A tryptophan, with its broad aromatic ring, is the most distinctive residue of this site, a largely helical surface where leucines mingle with charged side chains. The target is a transglycosylase SLT domain-containing protein from Halomonas, possibly just one domain of it, and the design is a 63-residue minibinder. All structures and binding effects here are computed estimates that only experiments could confirm.

Target sequence: MRQWAARMHAPLSRFISDAGQRDALLTRLYQEARLAGLPPSLILALIEVESAFRPDAVSSAGATGLMQIMPFWVAELGLPIDDLTDPHRNLRYGCTILAHYLAVESGDFTRALARYNGSLGNTWYPERVLRVWQSAWR

Starting binder: DAFVRVRDFFVGISPILSREQGDDFIRVYRKLLAVDLSDPEKRAIVLREMRDVIRRFLYSEPN

Predicted complex (target, then binder):
Amino acid sequence: MRQWAARMHAPLSRFISDAGQRDALLTRLYQEARLAGLPPSLILALIEVESAFRPDAVSSAGATGLMQIMPFWVAELGLPIDDLTDPHRNLRYGCTILAHYLAVESGDFTRALARYNGSLGNTWYPERVLRVWQSAWR
Amino acid sequence: DAFVRVRDFFVGISPILSREQGDDFIRVYRKLLAVDLSDPEKRAIVLREMRDVIRRFLYSEPN
Repeated sequence: MRQWAARMHAPLSRFISDAGQRDALLTRLYQEARLAGLPPSLILALIEVESAFRPDAVSSAGATGLMQIMPFWVAELGLPIDDLTDPHRNLRYGCTILAHYLAVESGDFTRALARYNGSLGNTWYPERVLRVWQSAWR
Repeated sequence: DAFVRVRDFFVGISPILSREQGDDFIRVYRKLLAVDLSDPEKRAIVLREMRDVIRRFLYSEPN
């Protein structure tokens, strides 16, 4: 974890200037990704694509926070909507949702990412996330 | 259908549950298989129990 976090500080500094805030995010993100059985650097790439690391981001469709959690998950699971701007809650929800889609797709990251975005059958979003992962968050 | 989407989510997170959470999952999963889901009261109870398992996981500590 420490060596990984040390490598990720530099690319993360493009989005978060404070080293303490970067360290707190990297520590929690690593824990949440590993809990969900997901590569931590992939989650960083997804967050860059989804929100550019803005925990208060809200899309016109209501997708909220770091991992852009759609409001239908709130309705489906009976969750409090105000949890979605809390980075720790948002990471738990997003990693869990992606892990669920990965199980549905039998481990196929491309198809799971397409489901996450709502674009199954179209590869533009998975290709964007995977490209960002390879170029910035290795 | 919300029931189907919640059921799929419930089944999909089973690999990442802890042992204790897995015991709760198994108990609810057995109800899902055993009860008459055409009965709207029984269906609603199972839906709530699946949601409870999911929410307990979502609010658990990240050890």

Each round makes substitutions in the reference, the best binder so far, which begins as the starting design.

Q: What do L58W and Y59E, in the binder's third helix, do?

A: The variant greatly underperforms in silico and has no reliable bound model. In the reference, Leu58 rests against target Leu79, Tyr93 and Thr96, while Tyr59 hydrogen-bonds to target Asp83 and Tyr93. Tryptophan may be too bulky, and glutamate may repel the aspartate, but their effects cannot be separated.

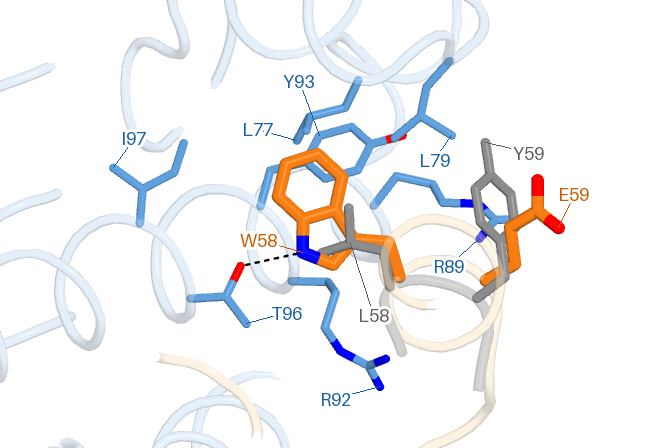
L58W and Y59E near target Leu79, Arg89 and Tyr93, with old side chains gray, new ones orange and target residues blue. In every panel, a dashed line is a polar contact in that particular model; the text counts only contacts that most of the models share.

Q: How does V6A, in the first helix, fare?

A: It is predicted to bind far more weakly, with no dependable placement on the target. Binder Val6 only grazes target Glu76, so the contacts do not explain a loss this large.

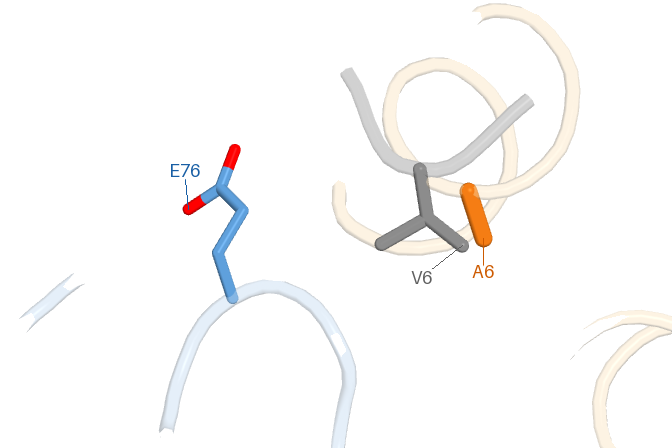
V6A beside target Glu76.

Q: What about R51K with F57R, both in the third helix?

A: The pair underperforms badly in silico, leaving the binding mode uncertain. Binder Arg51 hydrogen-bonds to the backbone of target Glu76 and touches Leu77, while binder Phe57 lies against target Leu35 and Thr96. Lysine keeps its predecessor's charge, so the likelier trouble is replacing a nonpolar ring with a positive charge near target Arg92.

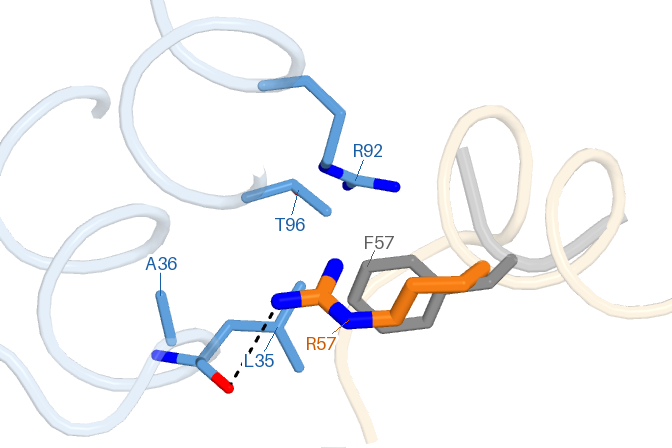
F57R with target Leu35, Ala36, Arg92 and Thr96.

Q: What happens with R5N in the first helix?

A: Predicted binding is weaker. Binder Arg5 forms a salt bridge with target Glu76. Asparagine still touches that glutamate and hydrogen-bonds to it, but a neutral amide apparently cannot make up for the lost attraction between opposite charges.

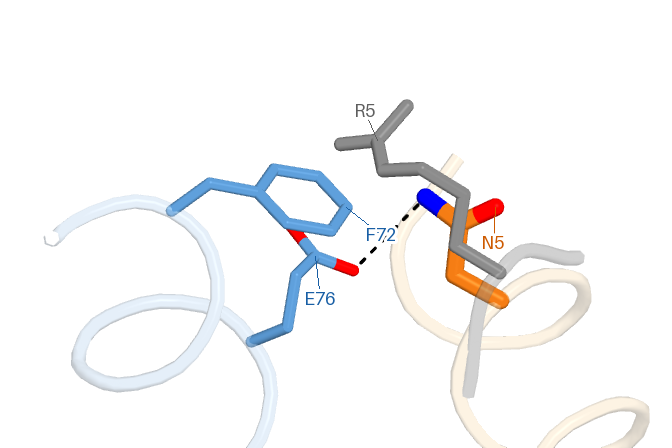
R5N with target Phe72 and Glu76.

Q: And F9L in the first helix, combined with I54F in the third?

A: This variant is predicted to bind much more weakly and finds no convincing position. Binder Phe9 nestles among target Trp73, Leu77, Thr96, Ile97 and His100, and binder Ile54 also meets target Leu77. Shrinking one side chain while enlarging the other could spoil their shared fit, though neither is tested alone.

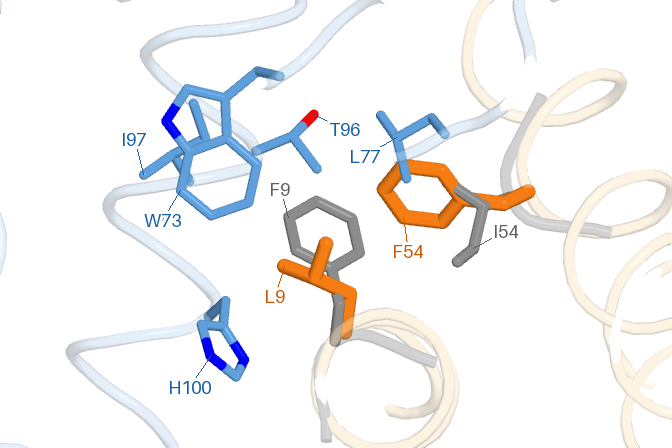
F9L and I54F near target Trp73, Leu77 and His100.

Q: What does R5E do?

A: It underperforms by a wide margin in silico, with no trustworthy complex. The salt bridge from binder Arg5 to target Glu76 would give way to an encounter between negative charges. Arginine ranks above asparagine, and asparagine above glutamate, as expected if charge matters here.

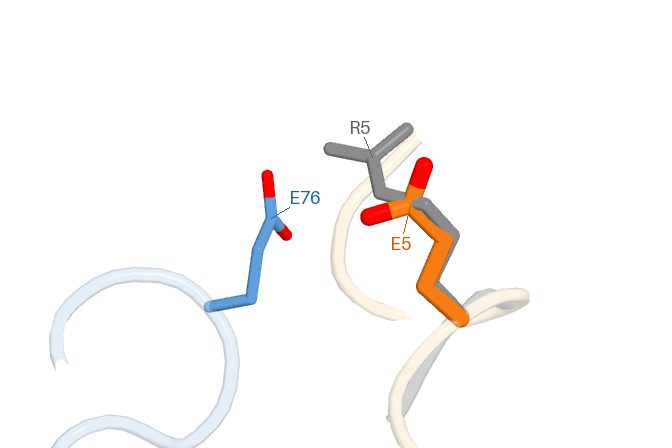
R5E beside target Glu76.

Q: How do F57I and Y59F fare together?

A: Far weaker binding is predicted, and the docking is unresolved. Isoleucine would replace the binder ring lying on target Leu35 and Thr96 with a shorter, branched group. Phenylalanine lacks the hydroxyl that lets Tyr59 hydrogen-bond to target Asp83 and Tyr93. Which change matters more is unknown.

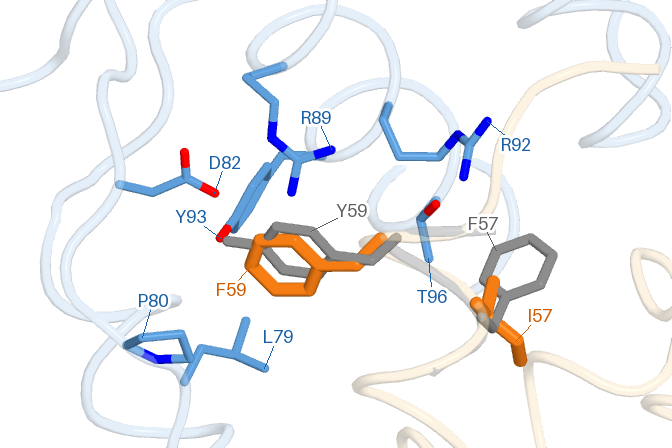
F57I and Y59F near target Leu79, Arg92, Tyr93 and Thr96.

Q: What follows from F9Y, R55E and Y59L?

A: The trio greatly underperforms in silico and yields no credible bound structure. F9Y adds a hydroxyl to the largely nonpolar patch around target Trp73, and Y59L removes a hydrogen-bonding group. R55E, in the third helix, reverses the charge of a residue that bonds to the backbone of target Leu77 and touches Leu79. No single cause is isolated.

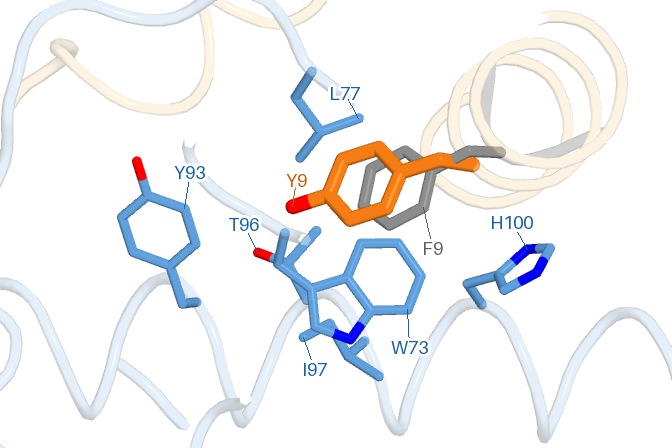
F9Y with target Trp73, Leu77, Ile97 and His100.

Q: What about D8P and I13P, both in the first helix?

A: Binding is predicted to be much weaker, with no settled arrangement. Binder Asp8 only brushes target His100, and Ile13 does the same with target Thr96 and His100. Proline cannot donate a backbone hydrogen bond, so helix disruption seems likelier than lost contacts.

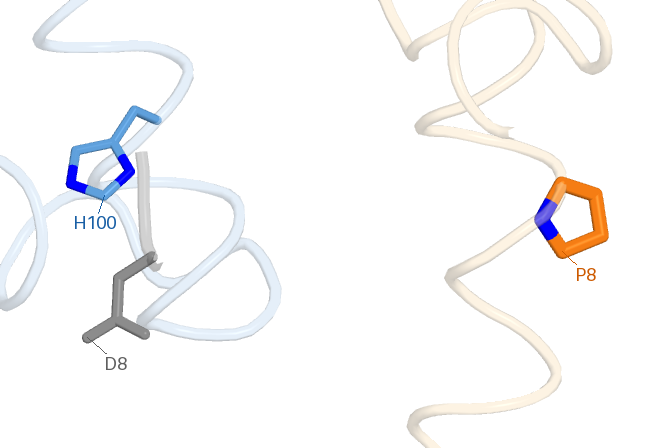
D8P near target His100, with the variant laid onto the earlier design's pose.

Q: How does L58Y do by itself?

A: It underperforms severely in silico and cannot be placed reliably. Binder Leu58 fits against target Leu79, Tyr93 and Thr96 while its backbone bonds to target Arg89 and Arg92. Tyrosine fares poorly here, as the tryptophan variant does, suggesting little room for a large ring.

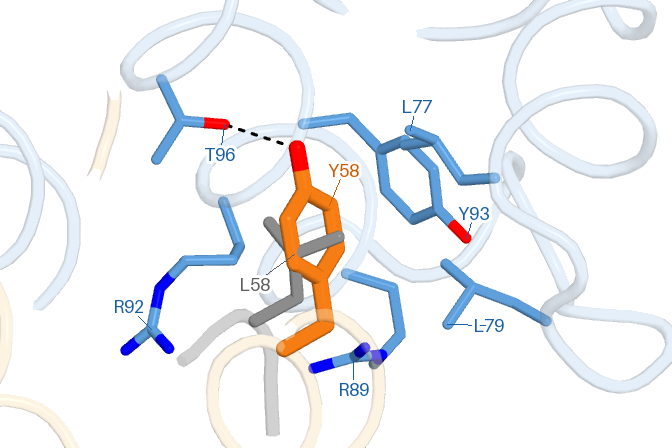
L58Y among target Leu79, Arg92, Tyr93 and Thr96.

Q: What happens when F9L is paired with R51K?

A: The pair outperforms the starting design in silico, and both substitutions enter the reference. Binder Leu9 keeps only target Trp73 and His100 as partners. Binder Lys51 retains the bond to the backbone of target Glu76 but leaves Leu77, which binder Arg55 now touches. Binder Asp8 gains a backbone hydrogen bond to target His100, and binder Tyr59 trades its bond to target Tyr93 for contact with Leu79.

The benefit may come from this resettling. The result also casts suspicion on F57R and I54F, which accompany these substitutions in rounds 3 and 5.

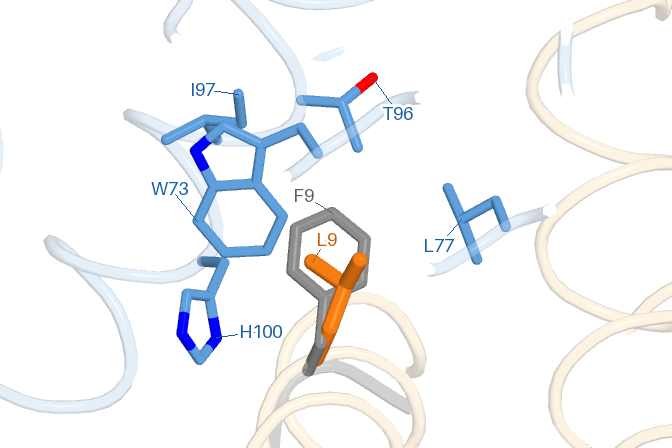
F9L with target Trp73, Leu77, Thr96 and His100.

Q: What do G12N, L47Y and Y59L do together?

A: They are predicted to tighten binding, and all are carried forward. In the binder's first helix, Gly12 hardly reaches target His100 and Ala103, whereas Asn12 contacts both and hydrogen-bonds to the histidine. In the third helix, Tyr47 hydrogen-bonds to target Glu76, where Leu47 has no steady partner. Binder Leu59 stays on target Leu79, exchanging the bond to Asp83 for a backbone bond to Arg89.

Binder Lys51 reaches target Leu77, while the new contacts of binder Asp8 and Arg55 lapse. The added polar side chains plausibly help, but the credit is shared. Evidently tyrosine is not essential at binder position 59.

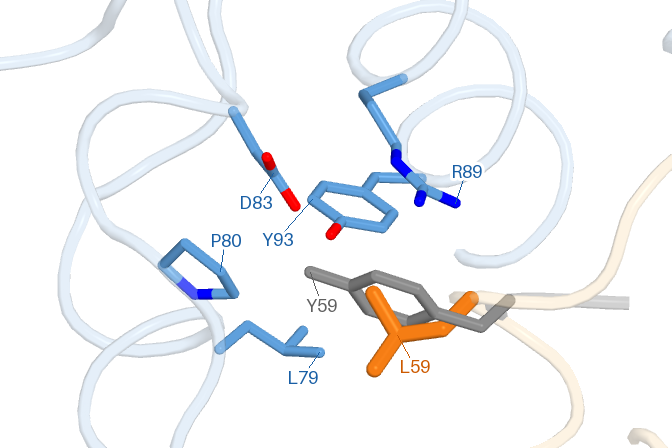
Y59L with target Leu79, Asp83, Arg89 and Tyr93.

Q: What about I16L, in the first helix, with L58D?

A: Predicted binding is far weaker, without a dependable model of the complex. Binder Ile16 touches target Leu35 and Ala36, and leucine preserves its nonpolar character. The likelier cost is aspartate, which would put a charge where Leu58 fits against target Arg92, Tyr93 and Thr96.

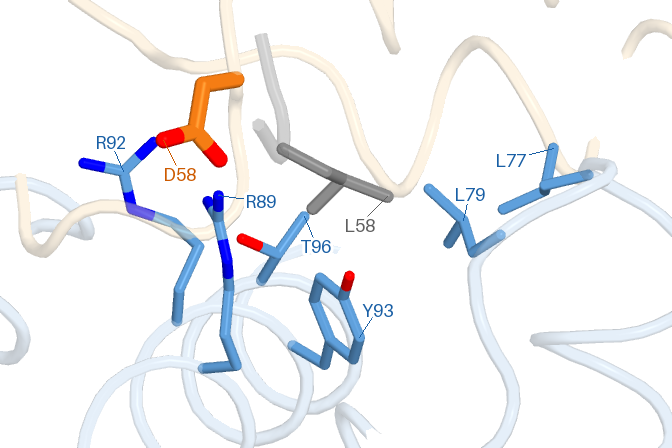
L58D near target Arg92, Tyr93 and Thr96, with the variant laid onto the earlier design's pose.

Q: How does Q21M, in the first helix, fare?

A: It outperforms the reference in silico and takes its place. Neither glutamine nor methionine steadily touches the target, so the effect is presumably indirect. Binder Ile13 now rests on target Thr96 and His100, and binder Arg19 hydrogen-bonds to the backbone of target Leu35. Binder Leu58 loses its backbone bond to target Arg89. Methionine may alter how the first helix sits.

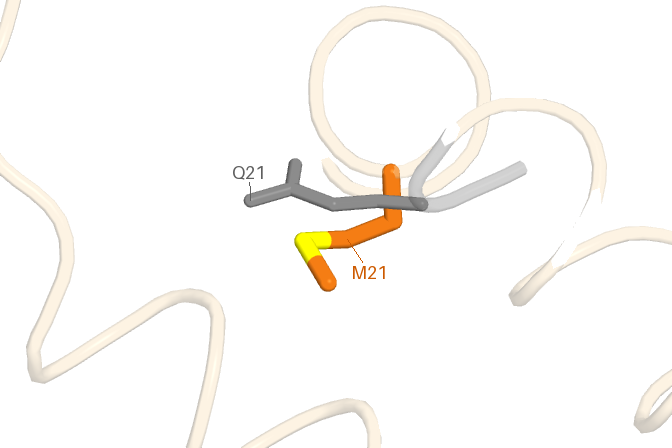
Q21M, with no target residue close enough to be drawn.

Q: What comes of F57Y with L59T?

A: Predicted binding is about the same, so the reference stays. Binder Tyr57 keeps its contact and backbone bond with target Arg92 but loses Leu35 and Thr96. Binder Thr59 shifts its packing from target Leu79 to Arg89, keeping the backbone bond to that arginine, and binder Arg55 regains target Leu77. The preserved backbone bonds may explain the tolerance.

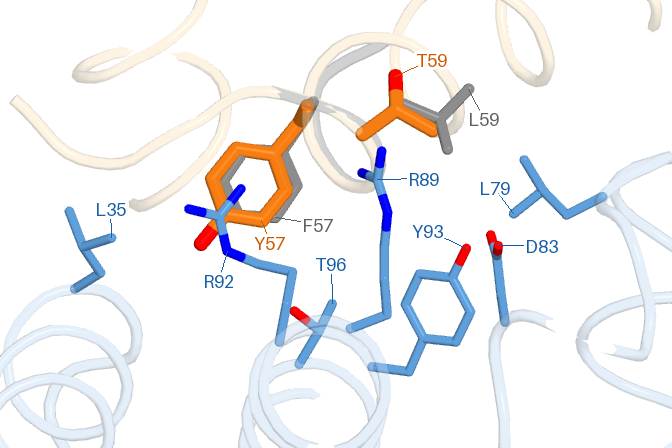
F57Y and L59T near target Leu35, Leu79, Arg89 and Arg92.

Q: And S60P, in the loop after the third helix?

A: It markedly underperforms in silico. Binder Ser60 hydrogen-bonds to target Arg92 through both side chain and backbone, whereas proline merely leans on target Arg89. Also lost are binder Leu59's backbone bond to target Arg89, binder Glu61's salt bridge to target Arg28, and binder Pro62's contact with that same arginine. The rigid ring probably redirects the tail.

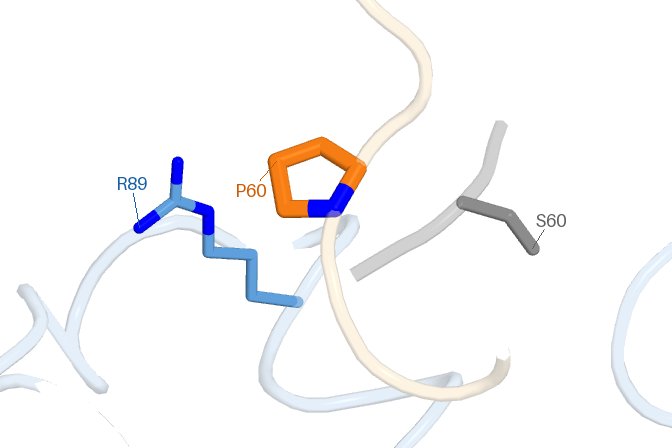
S60P beside target Arg89, with the old binder laid onto the new pose.

Q: What does K42E, in the third helix, do?

A: It performs on a par with the reference in silico and is not kept. Neither side chain has a steady target partner, which may be why the charge reversal is tolerated. Binder Ser60 gains a backbone bond to target Arg89 without evident benefit.

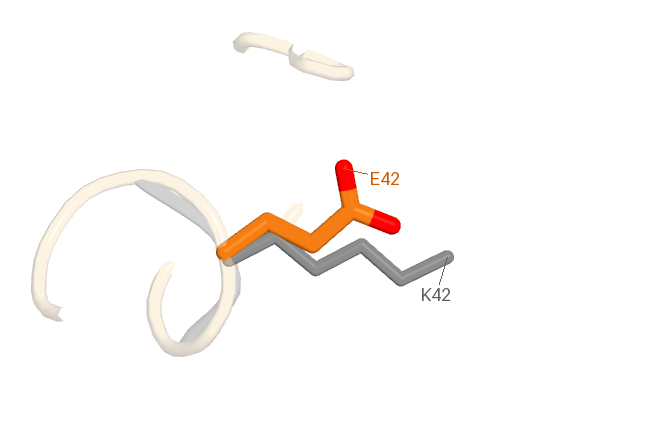
K42E, with no target residue near enough to be drawn.

Q: How do K51I and L58E fare?

A: The variant is predicted to bind much more weakly, and its position is uncertain. Binder Lys51 now only skims target Glu76 and Leu77, while Leu58 sits against target Arg92, Tyr93 and Thr96. As with aspartate, a charge at position 58 is the likelier problem, though isoleucine may contribute.

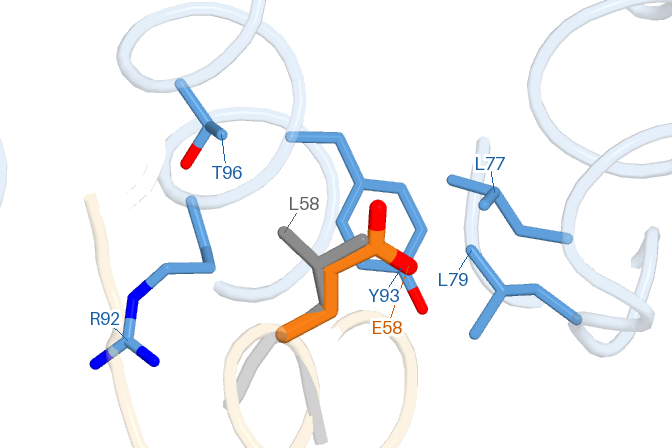
L58E near target Arg92, Tyr93 and Thr96, with the variant laid onto the earlier design's pose.

Q: What about E20D in the first helix, with L59R and the loop substitution E61L?

A: Together they greatly underperform in silico. Binder Asp20 loses glutamate's contact with target Leu35 and only grazes Arg92, although binder Ile16 picks up the leucine. Binder Arg59 keeps its earlier contacts, adds target Pro80 and forms a salt bridge with Asp83, but brings its positive charge close to target Arg89. Binder Leu61 touches target His88 and Arg89, giving up glutamate's salt bridges to Arg28 and Arg89. A more positive tail probably suits this arginine-rich patch poorly.

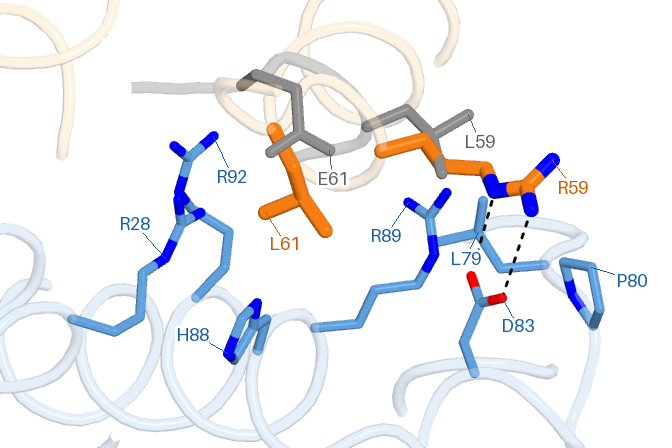
L59R and E61L near target Arg28, Asp83, His88 and Arg89.

Q: Which design is best overall?

A: The reference from round 14, carrying F9L, G12N, Q21M, L47Y, R51K and Y59L. It is predicted to bind far more tightly than the starting design, with a confidently modelled interface.

Final binder: DAFVRVRDLFVNISPILSREMGDDFIRVYRKLLAVDLSDPEKRAIVYREMKDVIRRFLLSEPN

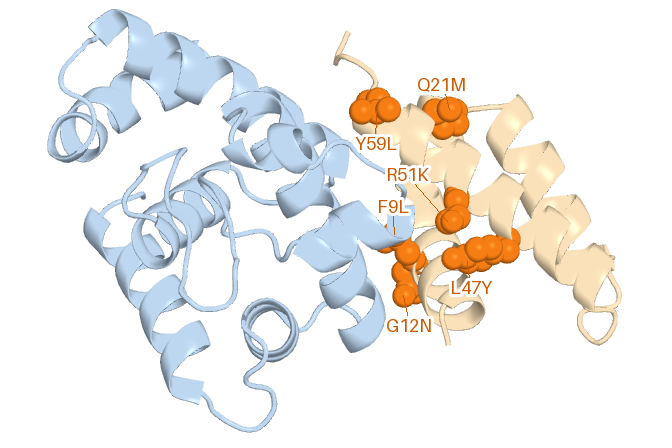
The whole final complex, with the target pale blue, the binder pale orange and side chains that differ from the start as orange spheres.

Q: What does this target want from a binder?

A: The predictions favor a nonpolar center with well-matched polar edges. In the third helix, that means a leucine-sized side chain at position 58 against target Tyr93 and Thr96, an aromatic ring at 57 by target Arg92, and Ile54 and Arg55 at target Leu77. Position 59 accepts leucine or threonine in the combinations tried. In the first helix, Leu9, Ile13 and Ile16 cover target Trp73, His100, Thr96 and Ala36, supported by Val6 and, indirectly, Met21.

At the edges, the best model offers target Glu76 a positive Arg5 and a hydrogen-bonding Tyr47, and pairs binder Asn12 with target His100. The binder's tail presents Ser60 to target Arg92 and a negative Glu61 to target Arg28 and Arg89. The predictions argue against large rings or acids at position 58, a neutral or negative residue at 5, prolines at 8, 13 or 60, and extra positive charge facing the target's arginines, although several of these warnings rest on combined substitutions.